Researcher: The target is a bifunctional deaminase-reductase C-terminal domain-containing protein from Flammeovirga, possibly just one domain of it: MRKIITYIAMSIDGKIADAKGGVQWLDEFTHNDENYGYDEFYKSIDTTIMGNTTYQHIKNMGVDFPYKGKINYVITKNRDKLKEDHIDFISEDVMGTVRSLKNFPSDKDIWLIGGGKINSLLQDNGLIDEMRLFIAPVVLGNGVPLFSPFGKISKFKLISSKQYASGMVEMRYKKLEV

The starting design is a 63-residue minibinder: SIREEQEKFFATIIKIARKFGYSDEQLDRIAEKMDEWIDENPDDDDEDDWLDAAVQIVKEVRN

The two are predicted to dock like this:
Amino acid sequence: MRKIITYIAMSIDGKIADAKGGVQWLDEFTHNDENYGYDEFYKSIDTTIMGNTTYQHIKNMGVDFPYKGKINYVITKNRDKLKEDHIDFISEDVMGTVRSLKNFPSDKDIWLIGGGKINSLLQDNGLIDEMRLFIAPVVLGNGVPLFSPFGKISKFKLISSKQYASGMVEMRYKKLEV
Amino acid sequence: SIREEQEKFFATIIKIARKFGYSDEQLDRIAEKMDEWIDENPDDDDEDDWLDAAVQIVKEVRN
Repeated sequence: MRKIITYIAMSIDGKIADAKGGVQWLDEFTHNDENYGYDEFYKSIDTTIMGNTTYQHIKNMGVDFPYKGKINYVITKNRDKLKEDHIDFISEDVMGTVRSLKNFPSDKDIWLIGGGKINSLLQDNGLIDEMRLFIAPVVLGNGVPLFSPFGKISKFKLISSKQYASGMVEMRYKKLEV
Repeated sequence: SIREEQEKFFATIIKIARKFGYSDEQLDRIAEKMDEWIDENPDDDDEDDWLDAAVQIVKEVRN
């Protein structure tokens, strides 16, 4: 069965974006020769899932959509207003569609890009199979949390951790099957 | 009706298959096999059965 994998950076205090939704606090950790295993990860997935806020942020950067080689899904309440050649918008039966994607025959996995609302939606439904969390040595305070603070307790098994010369730490977790 | 819900579910699988690059001929074969399944299982209201059938049909047609 295919896996839905969170591959994402966060601050020490569990934030994936600052209070304005920005990620510039990551720039000093991503403008070096280290790619944090991204190339191998990107080759391992064929599908992305993201929320509309994350999609709009990417679109507003004024650059080409970075994931054109993948099958891309955007969860939104208003799909009729948005059309892109590489994007499928989901507004109805989101969980049914995600279950169908997970079970669809493929040798590759699914990247949950974010943001925090979509992370919480999938986690609350037990749909995140693995987490690759990159913890930057930064405290943001006010910002967008990785998950909503009101979800139920979920447990994961640590698979590995890796320290990078930049001060980033990668933690890999796998969902426990019960 | 049950048939309408079955057809809506299978249409989602066909849309996914199209995005995975299945050819028009493969998509037509998938649709035919899905119609046959519905005709043989008109009272099946279990979405887990529909998903299992859809996955099996896609695997049979996979290139």

Where does it sit?

Modeller: Every structure and binding outcome here is computed, and none is measured. The binder lies against a target helix carrying R99, S100, L101 and N103, the following loop with F104, P105 and S106, and neighbouring D46, I71 and D88. Its first helix supplies I13, I16, A17, K19 and F20, a loop adds Y22, and its third helix brings D48, L51, V55, V58 and K59. This design is our initial reference, meaning the best so far, on which each step builds.

Researcher: What happens to binding in the I13V+K19V+D48Y variant?

Modeller: It likely drops sharply, so the reference stays. Binder I13 rests on target S100, whereas the shorter valine only grazes S100 and F104. V19 still lies against target I71 and D88 but cannot form lysine's salt bridge to D88. Y48 gives up the salt bridge to target R99 and finds no steady partner. Losing these charge pairs plausibly hurts, though the substitutions cannot be judged separately.

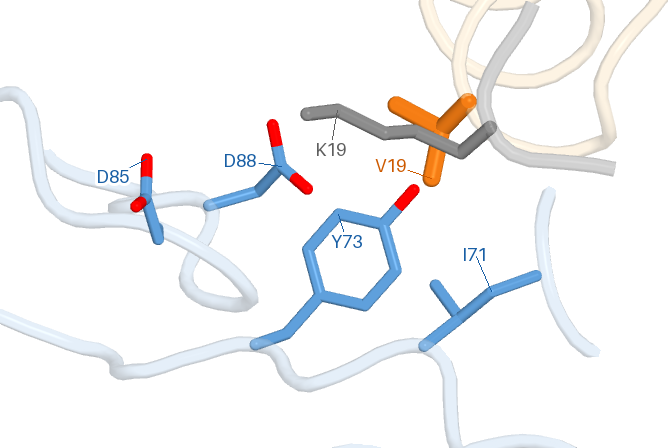
Binder K19V is shown with the old side chain in gray, the new one in orange, and target I71, Y73, D85 and D88 in blue. Here and below, any dashes link polar atoms that lie close in one sampled model; the discussion ignores those that don't recur across predictions.

Researcher: Would A17M+L51K+K59H bind more weakly than the reference, or more strongly?

Modeller: Much more weakly, most likely, and the prediction cannot place it reliably. In the reference, binder A17 meets target F104, L51 meets N103, and K59 meets P105. Methionine may crowd a spot that fits alanine, and K51 would bring positive charge near target R99, but both explanations are conjecture.

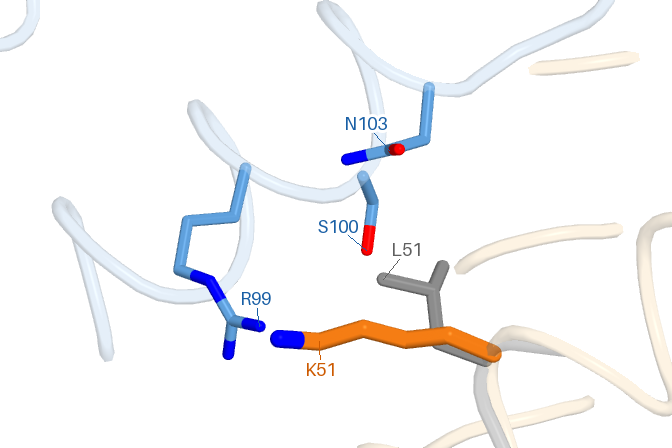
L51K is overlaid on the reference pose beside target R99, S100 and N103.

Researcher: Would you expect L51D+R62F to destabilise the complex?

Modeller: Yes, it is likely destabilised. D51 keeps leucine's contact with target N103 and adds a hydrogen bond to it, but binder V55 loses its hold on N103. Near the binder's end, R62 only brushes target P105, and F62 has no lasting contact. The hydrogen bond may be poor compensation for the nonpolar packing lost.

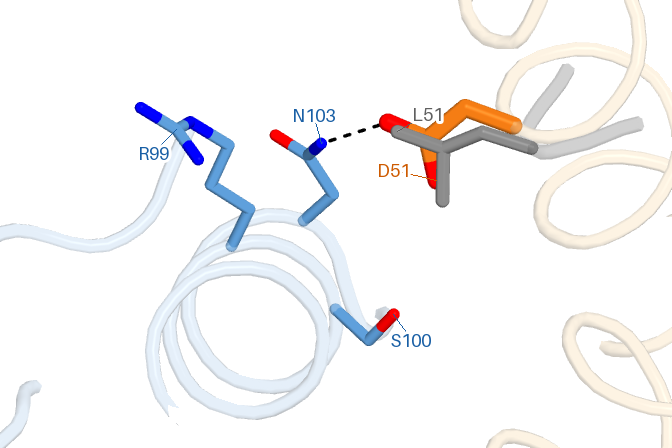
L51D is shown with target R99, S100 and N103.

Researcher: What does A17Y+L51T do to the strength of the complex?

Modeller: It is predicted to weaken it greatly, leaving no dependable binding arrangement. Tyrosine needs far more room than binder A17 occupies against target F104, while threonine is shorter and more polar than the leucine facing N103. Either could be responsible.

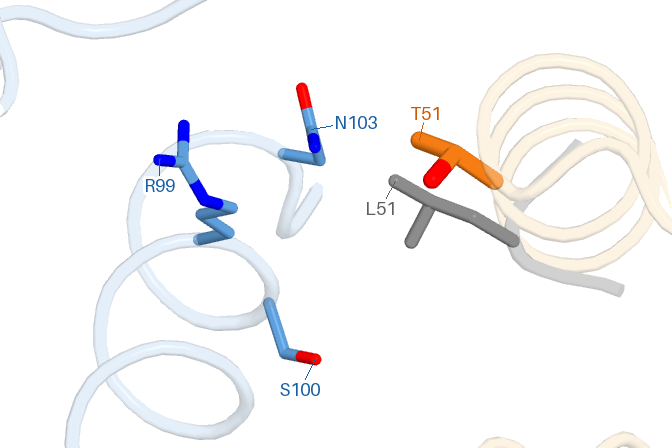
L51T appears beside target R99, S100 and N103.

Researcher: What's the verdict on E5R+K19R+F20R?

Modeller: Neutral. Predicted binding is about the same, and the reference stays. Binder position 5 has no steady contact either way. R19 preserves lysine's packing on target I71 and salt bridge to D88, adding a hydrogen bond to the D85 backbone. F20 lies against target D46, I71, F104 and S106. R20 still packs on I71 and F104, forms a salt bridge with D46 and hydrogen-bonds to S106, but it also approaches the positive target R2. That repulsion may offset the gains.

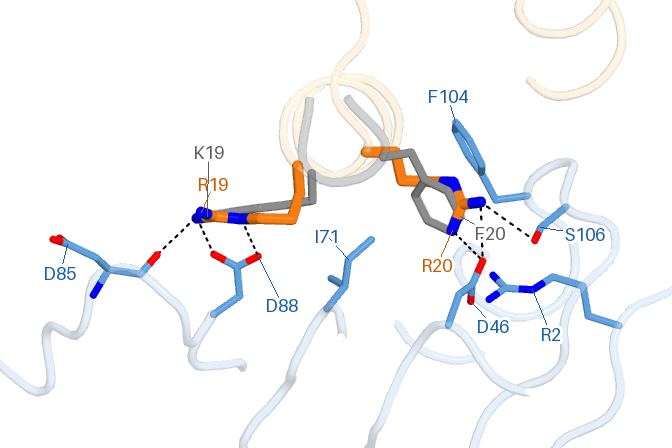
F20R and K19R are shown with target R2, D46, I71, D85, D88, F104 and S106.

Researcher: Will K8R+F20L let the binder engage the target more strongly?

Modeller: No, far less strongly by prediction, with no trustworthy pose. Binder K8 only skims target E92, and arginine keeps its charge. I would sooner suspect F20L, which puts a branched side chain where a flat ring lies against target I71 and F104, but this step does not isolate it.

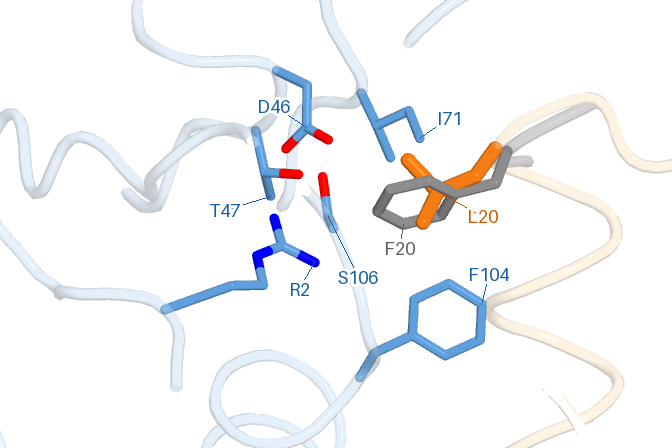
F20L is shown among target R2, D46, T47, I71, F104 and S106.

Researcher: What happens to binding with I13Y+I16V+D48W?

Modeller: It likely falls a long way, and the binder's placement becomes uncertain. Binder I16 normally fits against target S100, L101 and F104, so valine may leave a gap. Tyrosine adds bulk where I13 meets S100, and tryptophan cannot replace the salt bridge from D48 to target R99.

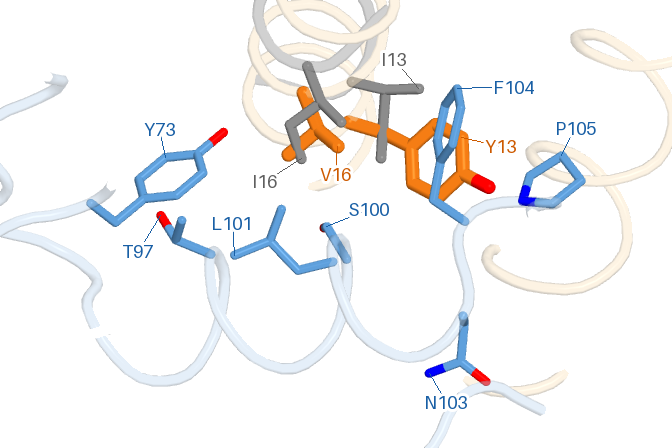
I16V and I13Y are shown near target T97, S100, L101 and F104.

Researcher: Would F9K+F20P be weaker than the reference, or stronger?

Modeller: Considerably weaker, most likely. Binder F9 just reaches target S100, and K9 makes only glancing contact with D93, G96 and S100. P20 retains target I71 and F104 but loses D46 and S106. Proline also lacks the backbone NH that helices use for hydrogen bonding, so it may distort the first helix.

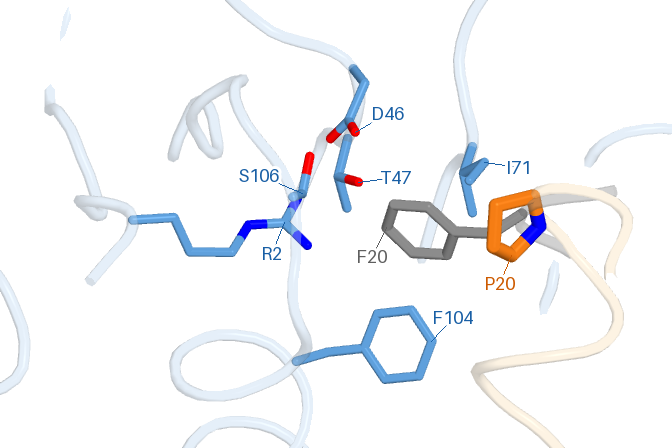
F20P is shown with target D46, I71, F104 and S106.

Researcher: Would you expect F9Y+A17Q+V58D to destabilise the complex?

Modeller: Yes, severely, according to the prediction, which settles on no convincing pose. Binder V58 covers target F104 and P105, nonpolar surfaces that offer aspartate little in return for shedding water. Glutamine enlarges position 17, also against F104, and Y9 adds a hydroxyl to a ring that scarcely meets S100. The first two seem the likelier causes.

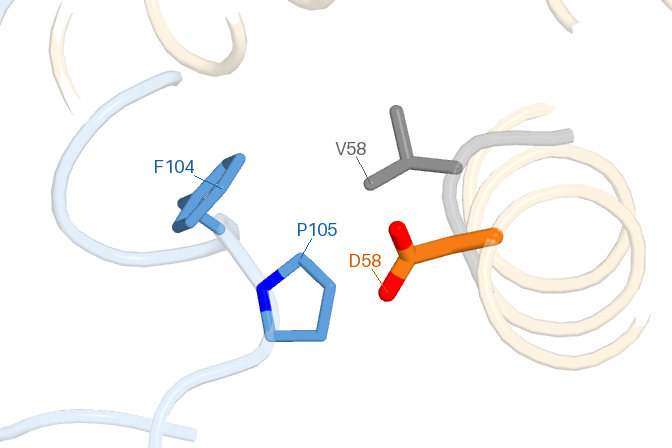
V58D appears beside target F104 and P105.

Researcher: What does I13L+L51Q do to the strength of the complex?

Modeller: It weakens it substantially in the model. Leucine is the same size as isoleucine but branches differently, and L13 leaves target S100, only grazing F104. Q51 keeps contact with target N103 and hydrogen-bonds to it, while binder V55 loses N103, just as in the L51D variant. A polar residue at 51 may therefore disturb the neighbouring packing.

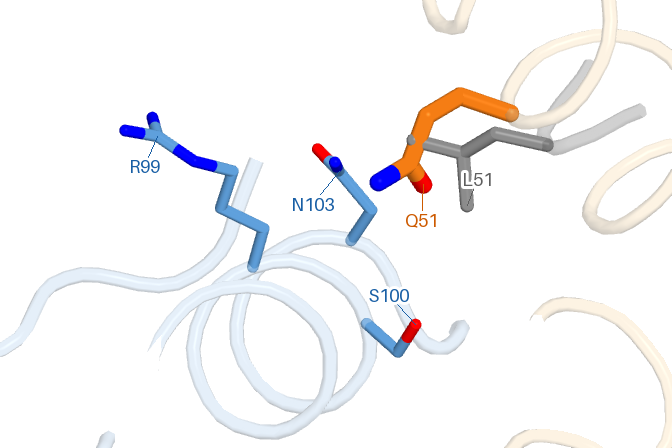
L51Q is shown with target R99, S100 and N103.

Researcher: What's the verdict on I13H+V58S?

Modeller: Unfavourable, with much weaker predicted binding. H13 leans on target F104 in place of isoleucine's partner, S100. S58 loses target P105 and hardly reaches F104. Serine is probably too small and polar to cover that patch as valine does, although the histidine may contribute to the decline.

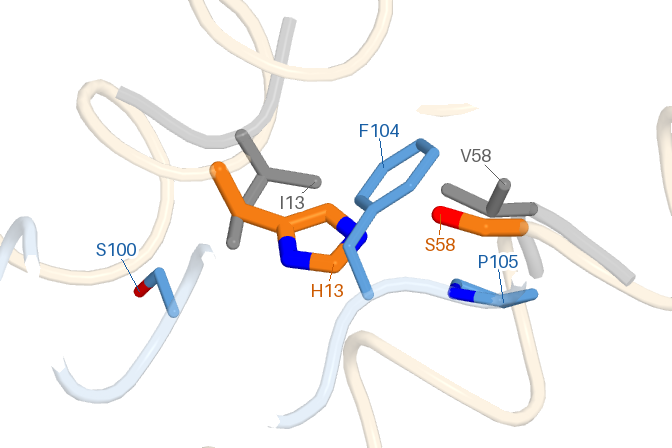
I13H and V58S are shown with target S100, F104 and P105.

Researcher: Will K19E+F20M let the binder engage the target more strongly?

Modeller: No, it is expected to bind far less strongly. E19 stays against target I71, but the salt bridge to D88 gives way to a meeting of negative charges. Binder K15 pairs with D88 instead, apparently without making up the loss. M20 keeps target D46, I71 and F104 but drops S106. The charge reversal is a plausible cause.

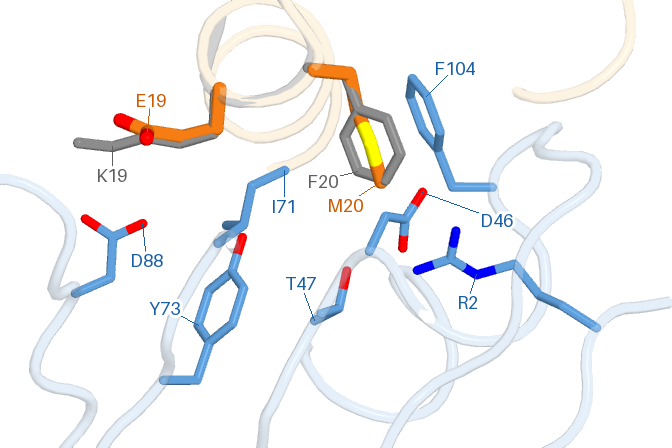
F20M and K19E are shown with target D46, I71, D88 and F104.

Researcher: What happens to binding with K19R+F20H+R62Q?

Modeller: It likely goes up, and this variant becomes the reference. R19, like lysine, packs on target I71 and forms the salt bridge to D88. H20 keeps a flat ring against I71 and F104, though it lets go of D46 and S106. Q62 brushes target P105 as arginine does. Elsewhere, binder K8 gains a salt bridge to target E92. That may help, but the contacts do not reveal which substitution brings the improvement.

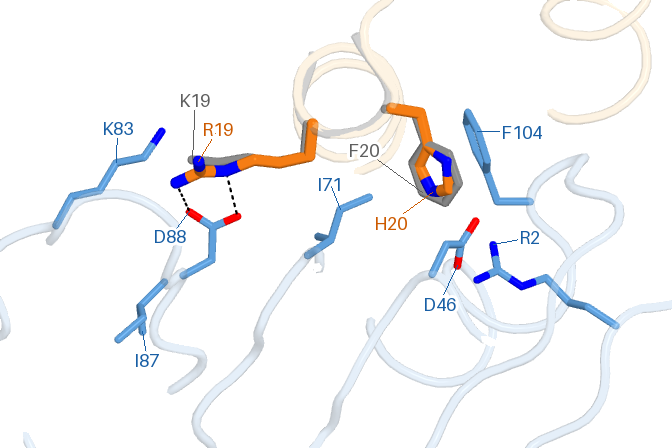
F20H and K19R are shown with target D46, I71, D88 and F104.

Researcher: Would I16Q+H20D bind more weakly than this new reference, or more strongly?

Modeller: Far more weakly, most likely, with no reliable docking position. Glutamine puts a polar amide where binder I16 meets target S100, L101 and F104. Aspartate removes the ring lying on I71 and F104 and would bring negative charge near target D46. Both look ill suited to this largely nonpolar patch.

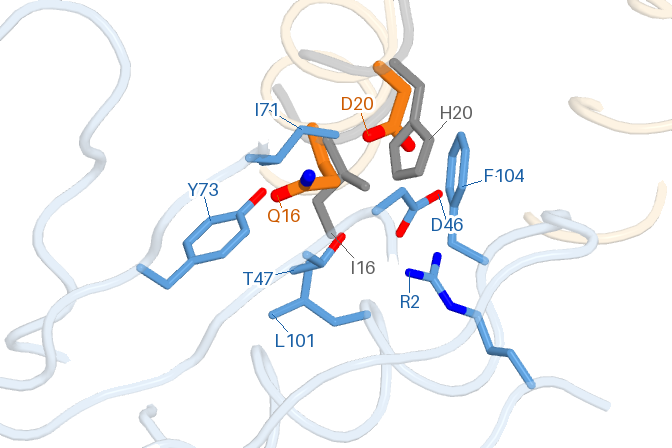
I16Q and H20D are overlaid on the reference pose near target D46, I71, L101 and F104.

Researcher: Would you expect K8R+I16K to destabilise the complex?

Modeller: Yes, it is likely destabilised a great deal, and its geometry is unresolved. Arginine could in principle preserve binder K8's salt bridge to target E92. K16, however, would place a charge where isoleucine packs against target L101 and F104. That seems the greater cost, though K8R is never tested alone.

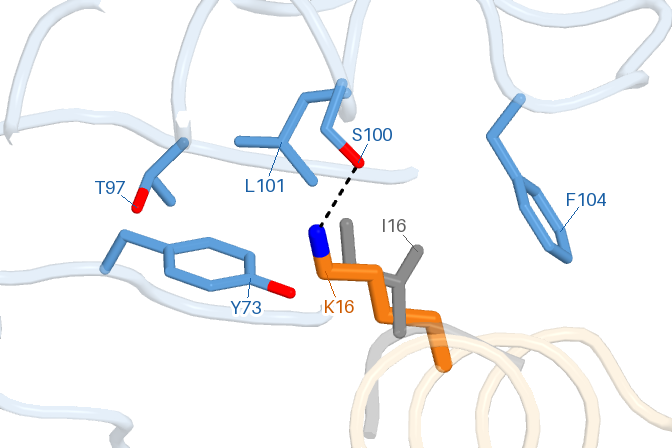
I16K is shown among target Y73, T97, S100, L101 and F104.

Researcher: What does E32A+A54G do to the strength of the complex?

Modeller: It is predicted to strengthen it, so both substitutions join the reference. Neither position 32, in the binder's second helix, nor 54, in its third, has steady target contact before or after. Yet binder T12 now packs on target T97, and L51 extends to R99 and S100. Trimming these side chains may let the helices settle differently, but the contacts give no direct explanation.

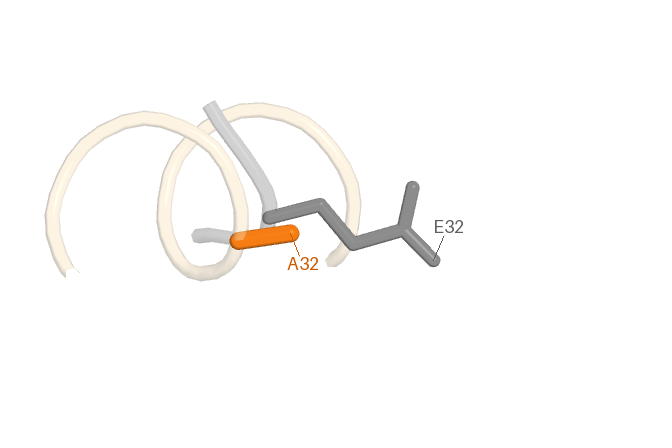
E32A is shown with no target residue close enough to be drawn.

Researcher: Which design is best overall?

Modeller: That last variant, carrying K19R+F20H+E32A+A54G+R62Q. It has a confidently modelled interface and is predicted to bind far better than the start. Its sequence is: SIREEQEKFFATIIKIARRHGYSDEQLDRIAAKMDEWIDENPDDDDEDDWLDAGVQIVKEVQN

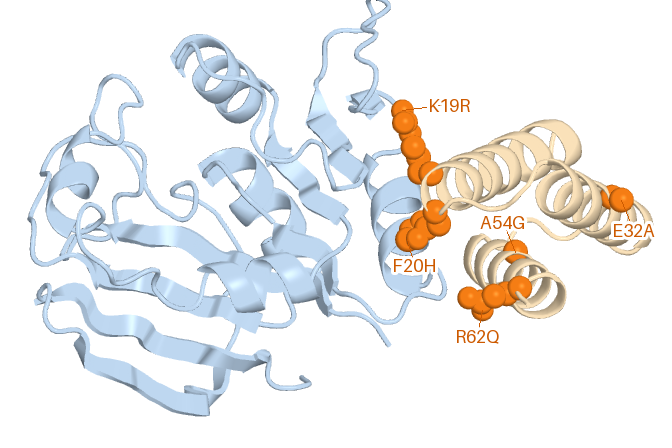
The final complex has the target in pale blue, the binder in pale orange, and side chains that differ from the start as orange spheres.

Researcher: So what does this target want from a binder?

Modeller: The predictions favour close packing around target F104, from binder I16, a small A17, Y22 and V58, with K59 against P105. Position 20 seems to suit a flat side chain over I71 and F104, such as histidine, phenylalanine or arginine's planar tip. Nonpolar L51 and V55 cover target N103, and T12 meets T97. Around these, the predictions favour complementary charges: arginine or lysine at 19 for target D88, K8 for E92, and D48 for R99.

They disfavour bulk at 17, polar or charged residues at 16, 51 and 58, acids at 19 and 20, proline at 20, and replacing I13. Because the substitutions always come in groups, these are inferred preferences for each position.